Tuning an antibody against a polymer-forming cytoskeletal protein

The starting design is an antibody Fv that sits across the strands and loops of a polymer-forming cytoskeletal protein from Acetobacteraceae.

Target sequence: MGGPLPASAAPQRPQAPQEAERRTLVVGKGISLQGTVSDAERLVVEGTVESQMIHAHELNISGTGVFKGEVEVENAEVAGVFDGTITARGNLVIRATGRVLGVARCRRLQVEDGGQLSGRMEMLTDNNPPRMGVPAFPSAEPAEV

Starting design: VH: QVQLQESGPGLVKPSETLSLTCTVSGFSVKHFYWHWVRQAPGKGLEWLGVITPKGRTYYNTPFTSRLTISVDTSKNQFSLKLSSVTAADTAVYYCARTLRGLFDHWGQGTLVTVSS VL: EIVLTQSPDFQSVTPKEKVTITCRASQSVDAGLHWYQQKPDQSPKLLIKHAVVLESGIPSRFSGSGSGTDFTLTINSLEAEDAATYYCQQSYDSILTFGQGTKLEIK

Folding the sequences together gives this model.
Amino acid sequence: MGGPLPASAAPQRPQAPQEAERRTLVVGKGISLQGTVSDAERLVVEGTVESQMIHAHELNISGTGVFKGEVEVENAEVAGVFDGTITARGNLVIRATGRVLGVARCRRLQVEDGGQLSGRMEMLTDNNPPRMGVPAFPSAEPAEV
Amino acid sequence: QVQLQESGPGLVKPSETLSLTCTVSGFSVKHFYWHWVRQAPGKGLEWLGVITPKGRTYYNTPFTSRLTISVDTSKNQFSLKLSSVTAADTAVYYCARTLRGLFDHWGQGTLVTVSS
Amino acid sequence: EIVLTQSPDFQSVTPKEKVTITCRASQSVDAGLHWYQQKPDQSPKLLIKHAVVLESGIPSRFSGSGSGTDFTLTINSLEAEDAATYYCQQSYDSILTFGQGTKLEIK
């Protein structure tokens, strides 16, 4: 009775971490990181980060996270607090609990109901690419691996 | 609570070297930009210079020949030396931090008087 | 060097009045202009960052506006504790500069 059962009922193996090849830095809740980082592909902020400049591909600031300083990424999601200058060459998403204070530069912006952007906003286009920074001082020095 | 504290002699003789130290707590001195700013009596704020995380220094133009800023990471301190002082160097001296050019932390300041 | 010129140098003010202080930069500093309050015998205290963003813990009667070369600090209902000297500071250039200061006194 019943058709074949081609789908294996075999136990699922424990899965390897999906991001084994991604260079990810997680600043967990209650942790305070001070400094610079280079070569991070993904930065997850649940605690506090104070940095002159971070380059990464993705930034995720959770509801408990606080970032102060400058960051340049392709995509950013903010559910906590970002205070400083953020450049997202693709998407900037400000979640309902998120606050972005200071300067935001992005190609596409999404702000959920309740999300806040306070300060200056600059939309990036093909005719207005991100400025090379003119630092008050030399930009944050590249972090060493 | 105080996170930056200036220390050093409050009286310096003309032609000698003014030397101050800023003791930092709550932050690692090696990861941020550290400044000296001064204020002569009754005058405004004057930026003196900065030391970067890699130890590079930038000085305000009038001070390039007389000013040295250095860091001691083992003591979590940074320092000011200003050579060949005159009465015009009498001021309250502040140490301070910037994050992206924004002075978000200041010491309490220390008065240094240049007098014989 | 970017010169910041504040106006006025000095103002005698009455509590509950609106007070406006201006800062003009000799060249554009975008939004890299910040405001500090300094009370007698105290270190400076950050009030406004990025021209318009109120620092945490600063009363909402303070506000900032402007971009480029012309900036304004406003105190919408002056309180006696606001008697102080106010400085603008630019962070656009690697050589940082302050305005000359604006002293507010209570009548």

The prefixes H: and L: mark the antibody's heavy and light chains, target residues have no prefix, and numbering is sequential along each chain. However plausible, all structures and binding effects here are computed predictions, not measurements.

The first heavy-chain loop rests on Gln34, while the third reaches Glu50, Gln52 and Glu70. Side chains from both antibody chains surround Phe137, and the light chain forms salt bridges with Asp83 and Arg131.

What comes of changing H:arginine 97 to glutamine, where the arginine forms a salt bridge with Glu50? The modelled interaction gets much weaker, and the starting design remains the running best. No reliable pose emerges. Neutral glutamine cannot make a salt bridge, so the missing charge pair is a likely cause.

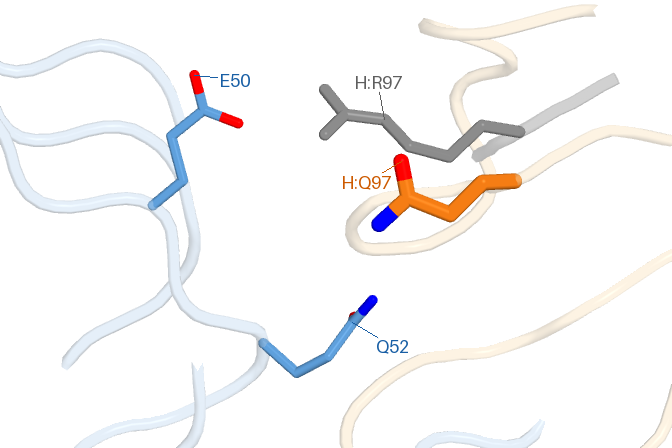
H:arginine 97 to glutamine near Glu50 and Gln52, with the old side chain gray, the new one orange and target residues blue. Dashes in these pictures mark polar contacts in a single prediction; the discussion ignores those that don't recur across predictions.

H:Pro53 has no steady target contact, so does changing H:proline 53 to asparagine matter? This variant is expected to be a stronger binder and becomes the running best. The asparagine only grazes Glu141, but H:Tyr33 now lies against Ser139 and hydrogen bonds to the Ala140 backbone. Removing a rigid proline may help the antibody accommodate this target loop.

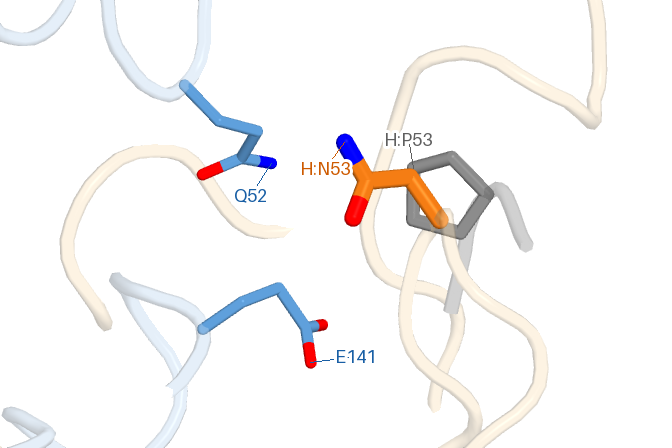
H:proline 53 to asparagine, shown with Gln52 and Glu141.

How about H:leucine 102 to arginine, at another position without steady contact? The modelled interaction gets far weaker, and the substitution is dropped. The arginine forms a salt bridge with Asp83, but H:Tyr33 loses its bond to Ala140 and H:Lys54 leaves Glu141. Another arginine may be hard to accommodate in a loop already carrying H:Arg97 and H:Arg100.

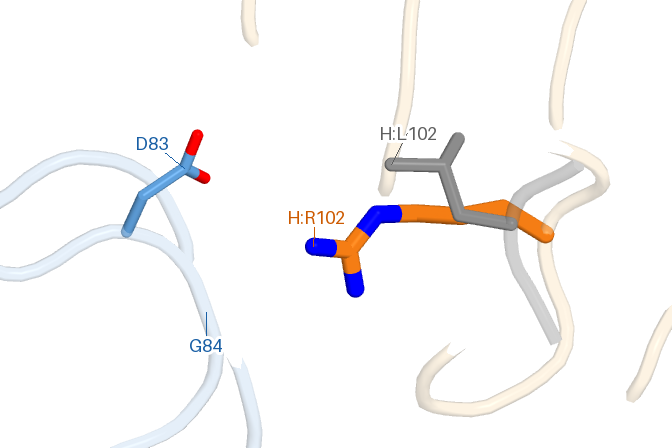
H:leucine 102 to arginine, shown with Asp83 and Gly84.

What follows from changing H:threonine 52 to arginine, given that the threonine hydrogen bonds to Glu141? A weaker binder than the running best is expected, so threonine stays. The pose shifts, the arginine merely brushes Phe137, Pro138 and Pro142, and the bond from H:Tyr33 to Ala140 disappears. The long side chain probably fits poorly here.

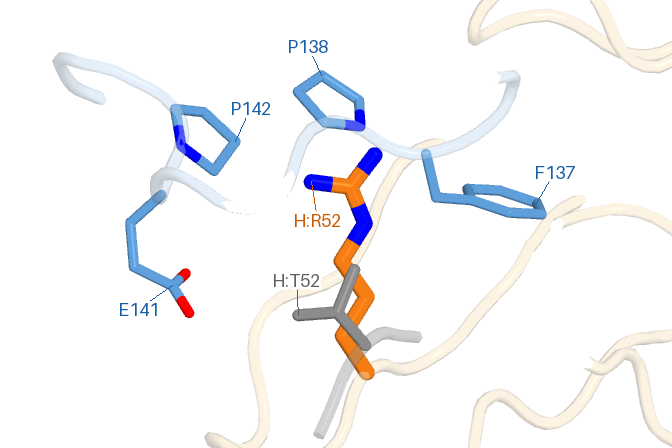
H:threonine 52 to arginine, with Phe137, Pro138, Glu141 and Pro142.

L:Ser94 lightly touches Phe137, so what does L:serine 94 to asparagine do? The modelled interaction is about the same, and the running best stands. The asparagine settles against Pro138, while H:Tyr33 gives up contacts with Pro138, Ser139 and Ala140. The gain and losses may cancel.

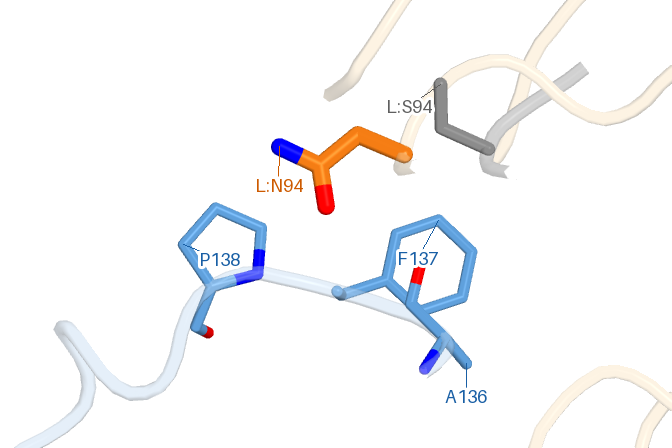
L:serine 94 to asparagine, with Ala136, Phe137 and Pro138.

What if H:threonine 52 to histidine comes with L:histidine 50 to glutamine, replacing residues that bond to Glu141 and rest on Gly102, respectively? The pair is expected to make a much weaker binder and is set aside. Its pose is too uncertain to read contacts from, and neither substitution can be blamed alone.

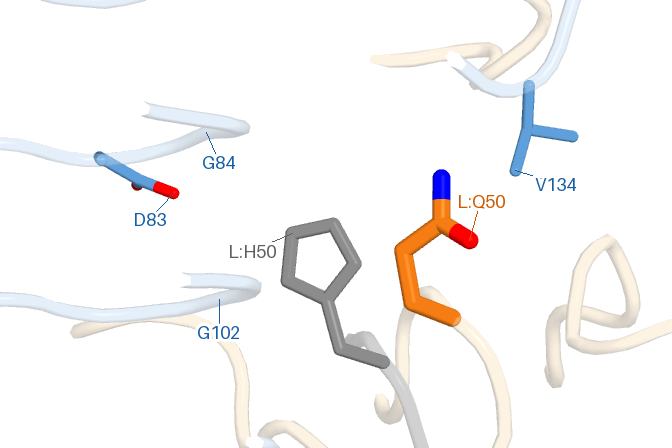
L:histidine 50 to glutamine, with Asp83, Gly84, Gly102 and Val134.

Back at the serine that skims Phe137, how does L:serine 94 to threonine fare? Predicted binding is essentially unchanged, so serine is kept. Threonine makes only glancing contact with Phe137 and Pro138, and H:Tyr33 lets go of Ser139 and Ala140. Both variants at this position lose those tyrosine contacts at little apparent cost, suggesting that they alone do not explain the earlier outcomes.

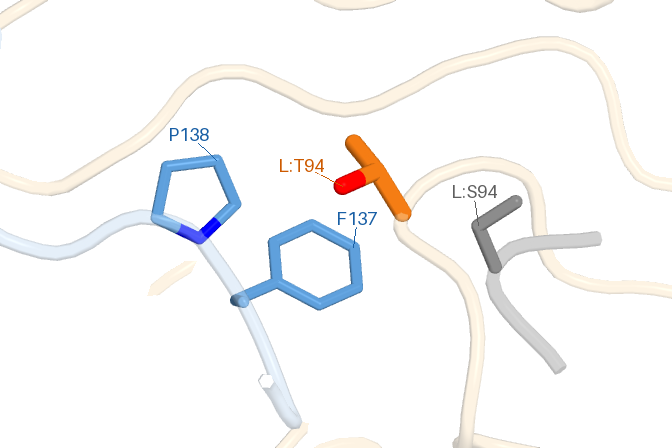
L:serine 94 to threonine, beside Phe137 and Pro138.

H:Gly101 makes no steady contact and L:Val53 lies against Gly102, so what happens with H:glycine 101 to glutamine plus L:valine 53 to tyrosine? The modelled interaction gets far weaker, and neither is retained. With no dependable pose, contacts offer no explanation. Both substitutions add bulk, and either might crowd the interface.

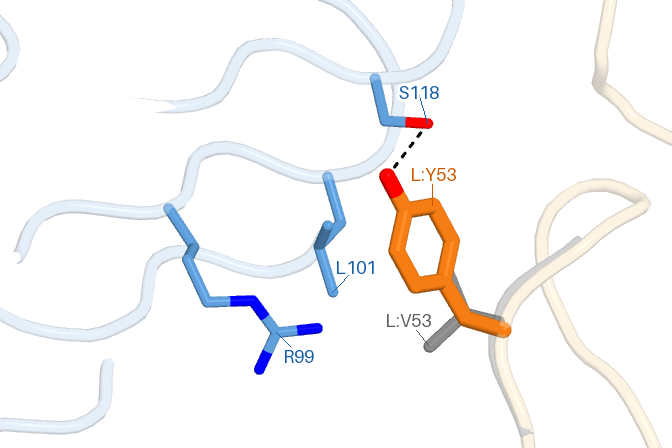
L:valine 53 to tyrosine, with Arg99, Leu101 and Ser118, and the old binder laid onto the new pose.

What about H:threonine 52 to lysine with L:histidine 50 to glutamine, again replacing the partners of Glu141 and Gly102? This variant is expected to be a far weaker binder, leaving the running best in place. Lysine forms a salt bridge with Glu141, but the glutamine finds no steady partner and H:Tyr33 loses contacts from Pro138 to Ala140. A larger residue at H:52, the loss of the histidine ring, or both may outweigh the new charge pair.

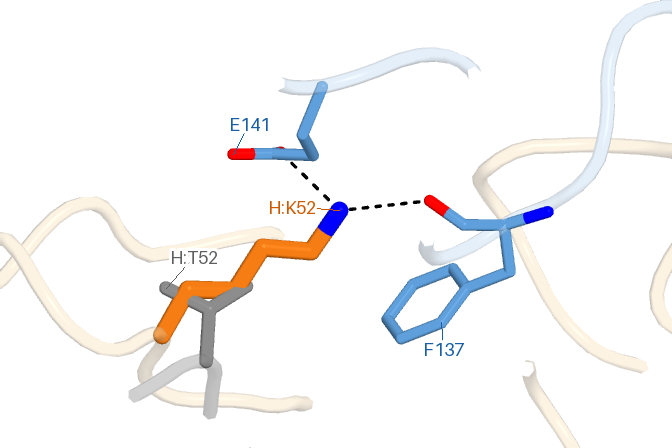
H:threonine 52 to lysine, shown with Phe137 and Glu141.

Does L:isoleucine 95 to valine make a difference, when the isoleucine has no steady target contact? The modelled interaction holds about level, and isoleucine stays. Valine also remains clear of the target, which probably explains the indifference, although H:Lys54 loses touch with Glu141.

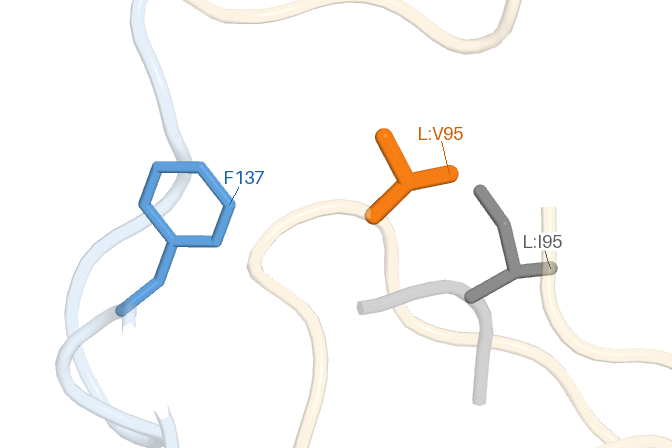
L:isoleucine 95 to valine, shown with Phe137.

H:Arg100 forms a salt bridge with Glu70 and a hydrogen bond with Ser139, so what does H:arginine 100 to proline bring? The modelled interaction gets stronger, and proline joins H:Asn53 in the running best. It lies against Gly69 and Gly84, while H:Leu99 reaches Glu50 and H:Tyr58 reaches Pro142. Glycines leave their backbone exposed, and a compact residue may suit that surface well enough to offset the lost salt bridge.

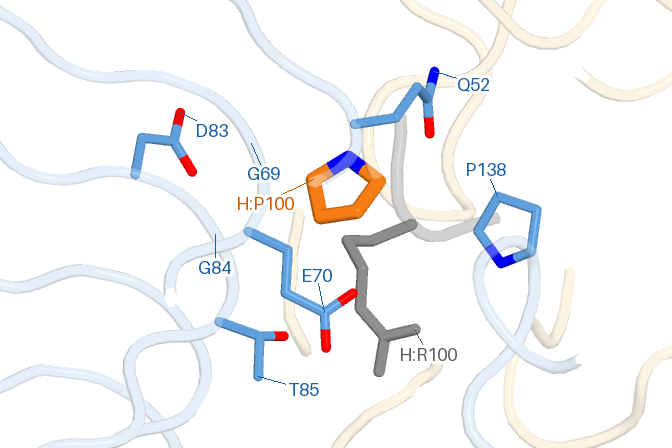
H:arginine 100 to proline, with target residues including Gly69, Glu70 and Gly84.

What results from combining H:proline 100 to asparagine with H:leucine 102 to arginine, where the proline covers those glycines and the leucine has no steady partner? A stronger binder is expected, and both substitutions enter the running best. H:Asn100 fits against Gly69, Glu70 and Gly84 and hydrogen bonds to the side chain and backbone of Thr85. H:Arg102 pairs with Asp83, and the light chain gains contacts with Val103, Gly119 and Arg120.

The same arginine made the same salt bridge when it fared badly earlier. It may be easier to accommodate once H:100 is short and neutral, but its contribution cannot be separated from the asparagine's.

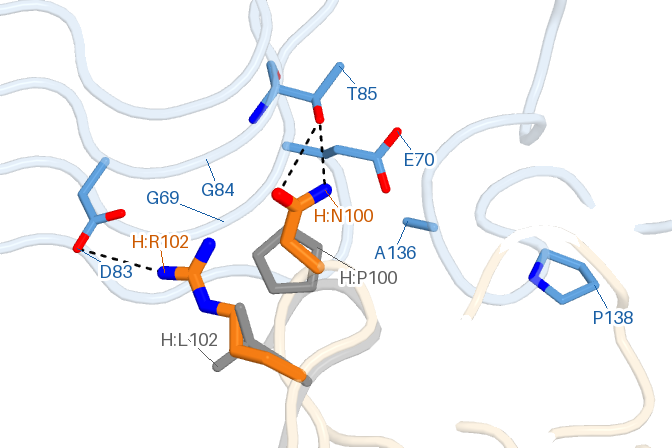
H:proline 100 to asparagine and H:leucine 102 to arginine, with target residues including Gly69, Glu70, Asp83 and Thr85.

How does H:valine 50 to methionine fare alongside H:asparagine 100 to glutamine, with the valine touching Phe137 and the asparagine bonded to Thr85? The modelled interaction gets weaker, so both are discarded. Methionine touches Phe137 and Pro138, while glutamine keeps the bond to the Thr85 side chain but loses the backbone bond and the Glu70 contact. The longer amide may be misaligned, though methionine could also be responsible.

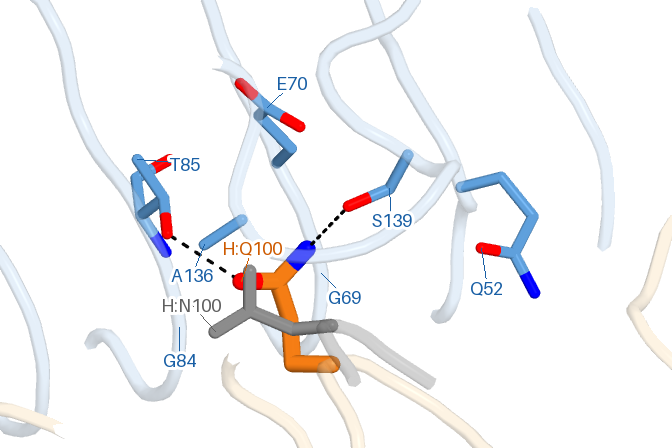
H:asparagine 100 to glutamine, with target residues including Gly69, Glu70, Gly84 and Thr85.

At the salt bridge with Glu50, what is the effect of H:arginine 97 to histidine? The variant is expected to be a weaker binder, and arginine remains. Histidine just grazes Gln52, and the bridge is gone. Shorter and mostly neutral, it probably lacks the reach and charge that glutamine also failed to supply.

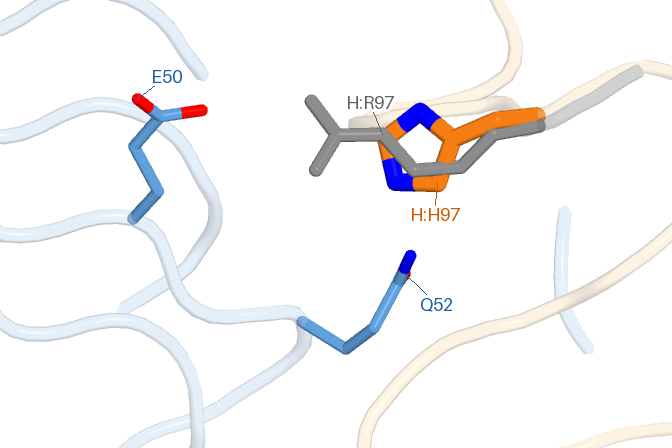
H:arginine 97 to histidine, shown with Glu50 and Gln52.

The H:Gly26 backbone hydrogen bonds to Gln34 and H:Gly101 has no steady contact, so what comes of H:glycine 26 to arginine with H:glycine 101 to leucine? Here the modelled interaction gets weaker, and both glycines stay. The arginine scarcely meets Gln34, and although the leucine reaches Phe137, the pose shifts and H:Asn100 loses its bonds to Thr85. Either new side chain may push the antibody out of register.

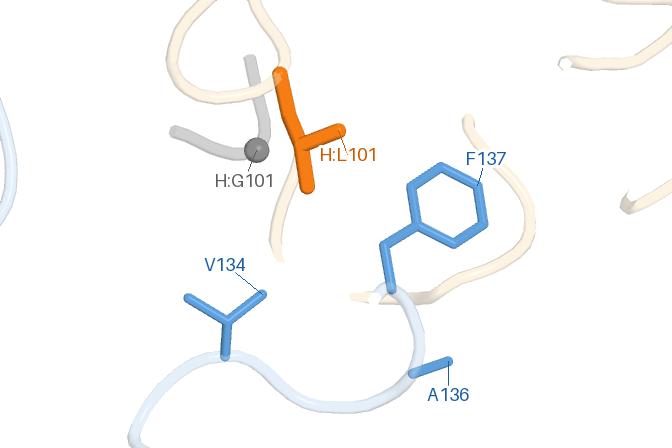
H:glycine 101 to leucine, with Val134, Ala136 and Phe137.

The overall best design carries H:proline 53 to asparagine, H:arginine 100 to asparagine and H:leucine 102 to arginine. It is expected to be a much stronger binder than the start, and its interface is predicted with confidence.

Its sequence: VH: QVQLQESGPGLVKPSETLSLTCTVSGFSVKHFYWHWVRQAPGKGLEWLGVITNKGRTYYNTPFTSRLTISVDTSKNQFSLKLSSVTAADTAVYYCARTLNGRFDHWGQGTLVTVSS VL: EIVLTQSPDFQSVTPKEKVTITCRASQSVDAGLHWYQQKPDQSPKLLIKHAVVLESGIPSRFSGSGSGTDFTLTINSLEAEDAATYYCQQSYDSILTFGQGTKLEIK

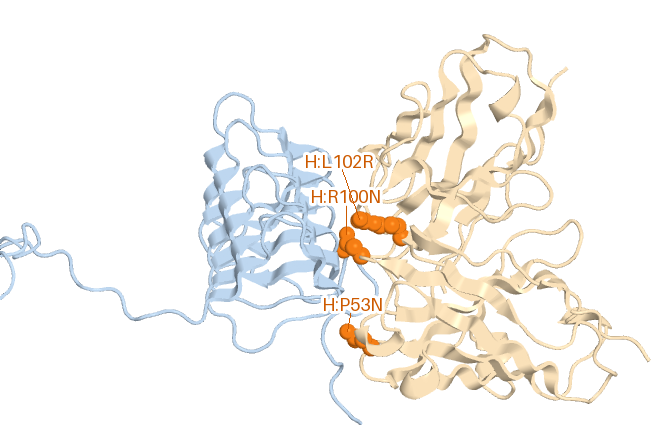
The whole final complex, with the target pale blue, the binder pale orange and side chains that differ from the start as orange spheres.

Against this target, the predictions favor a long, positive arginine at H:97 for Glu50, with H:Leu99 lying across the nearby strands. They favor a compact residue at H:100 over Gly69 and Gly84, best of all asparagine bonded to Thr85 and accompanied by H:Arg102 facing Asp83. Asparagine is preferred to proline at H:53. Aromatic residues in the first heavy-chain loop cover Gln34, while H:Tyr33, H:Val50, H:Tyr58 and L:Leu96 give Phe137 a hydrophobic surround. L:Asp30 and L:Lys49 supply opposite charges for Arg131 and Asp83.

The predictions disfavor long side chains at H:52 and arginines at both H:100 and H:102. On the less direct evidence of paired substitutions, they also discourage enlarging H:Gly101 or replacing L:His50. Conservative changes at L:94 and L:95 offer little, and a new salt bridge is no guarantee of stronger predicted binding when the surrounding fit suffers.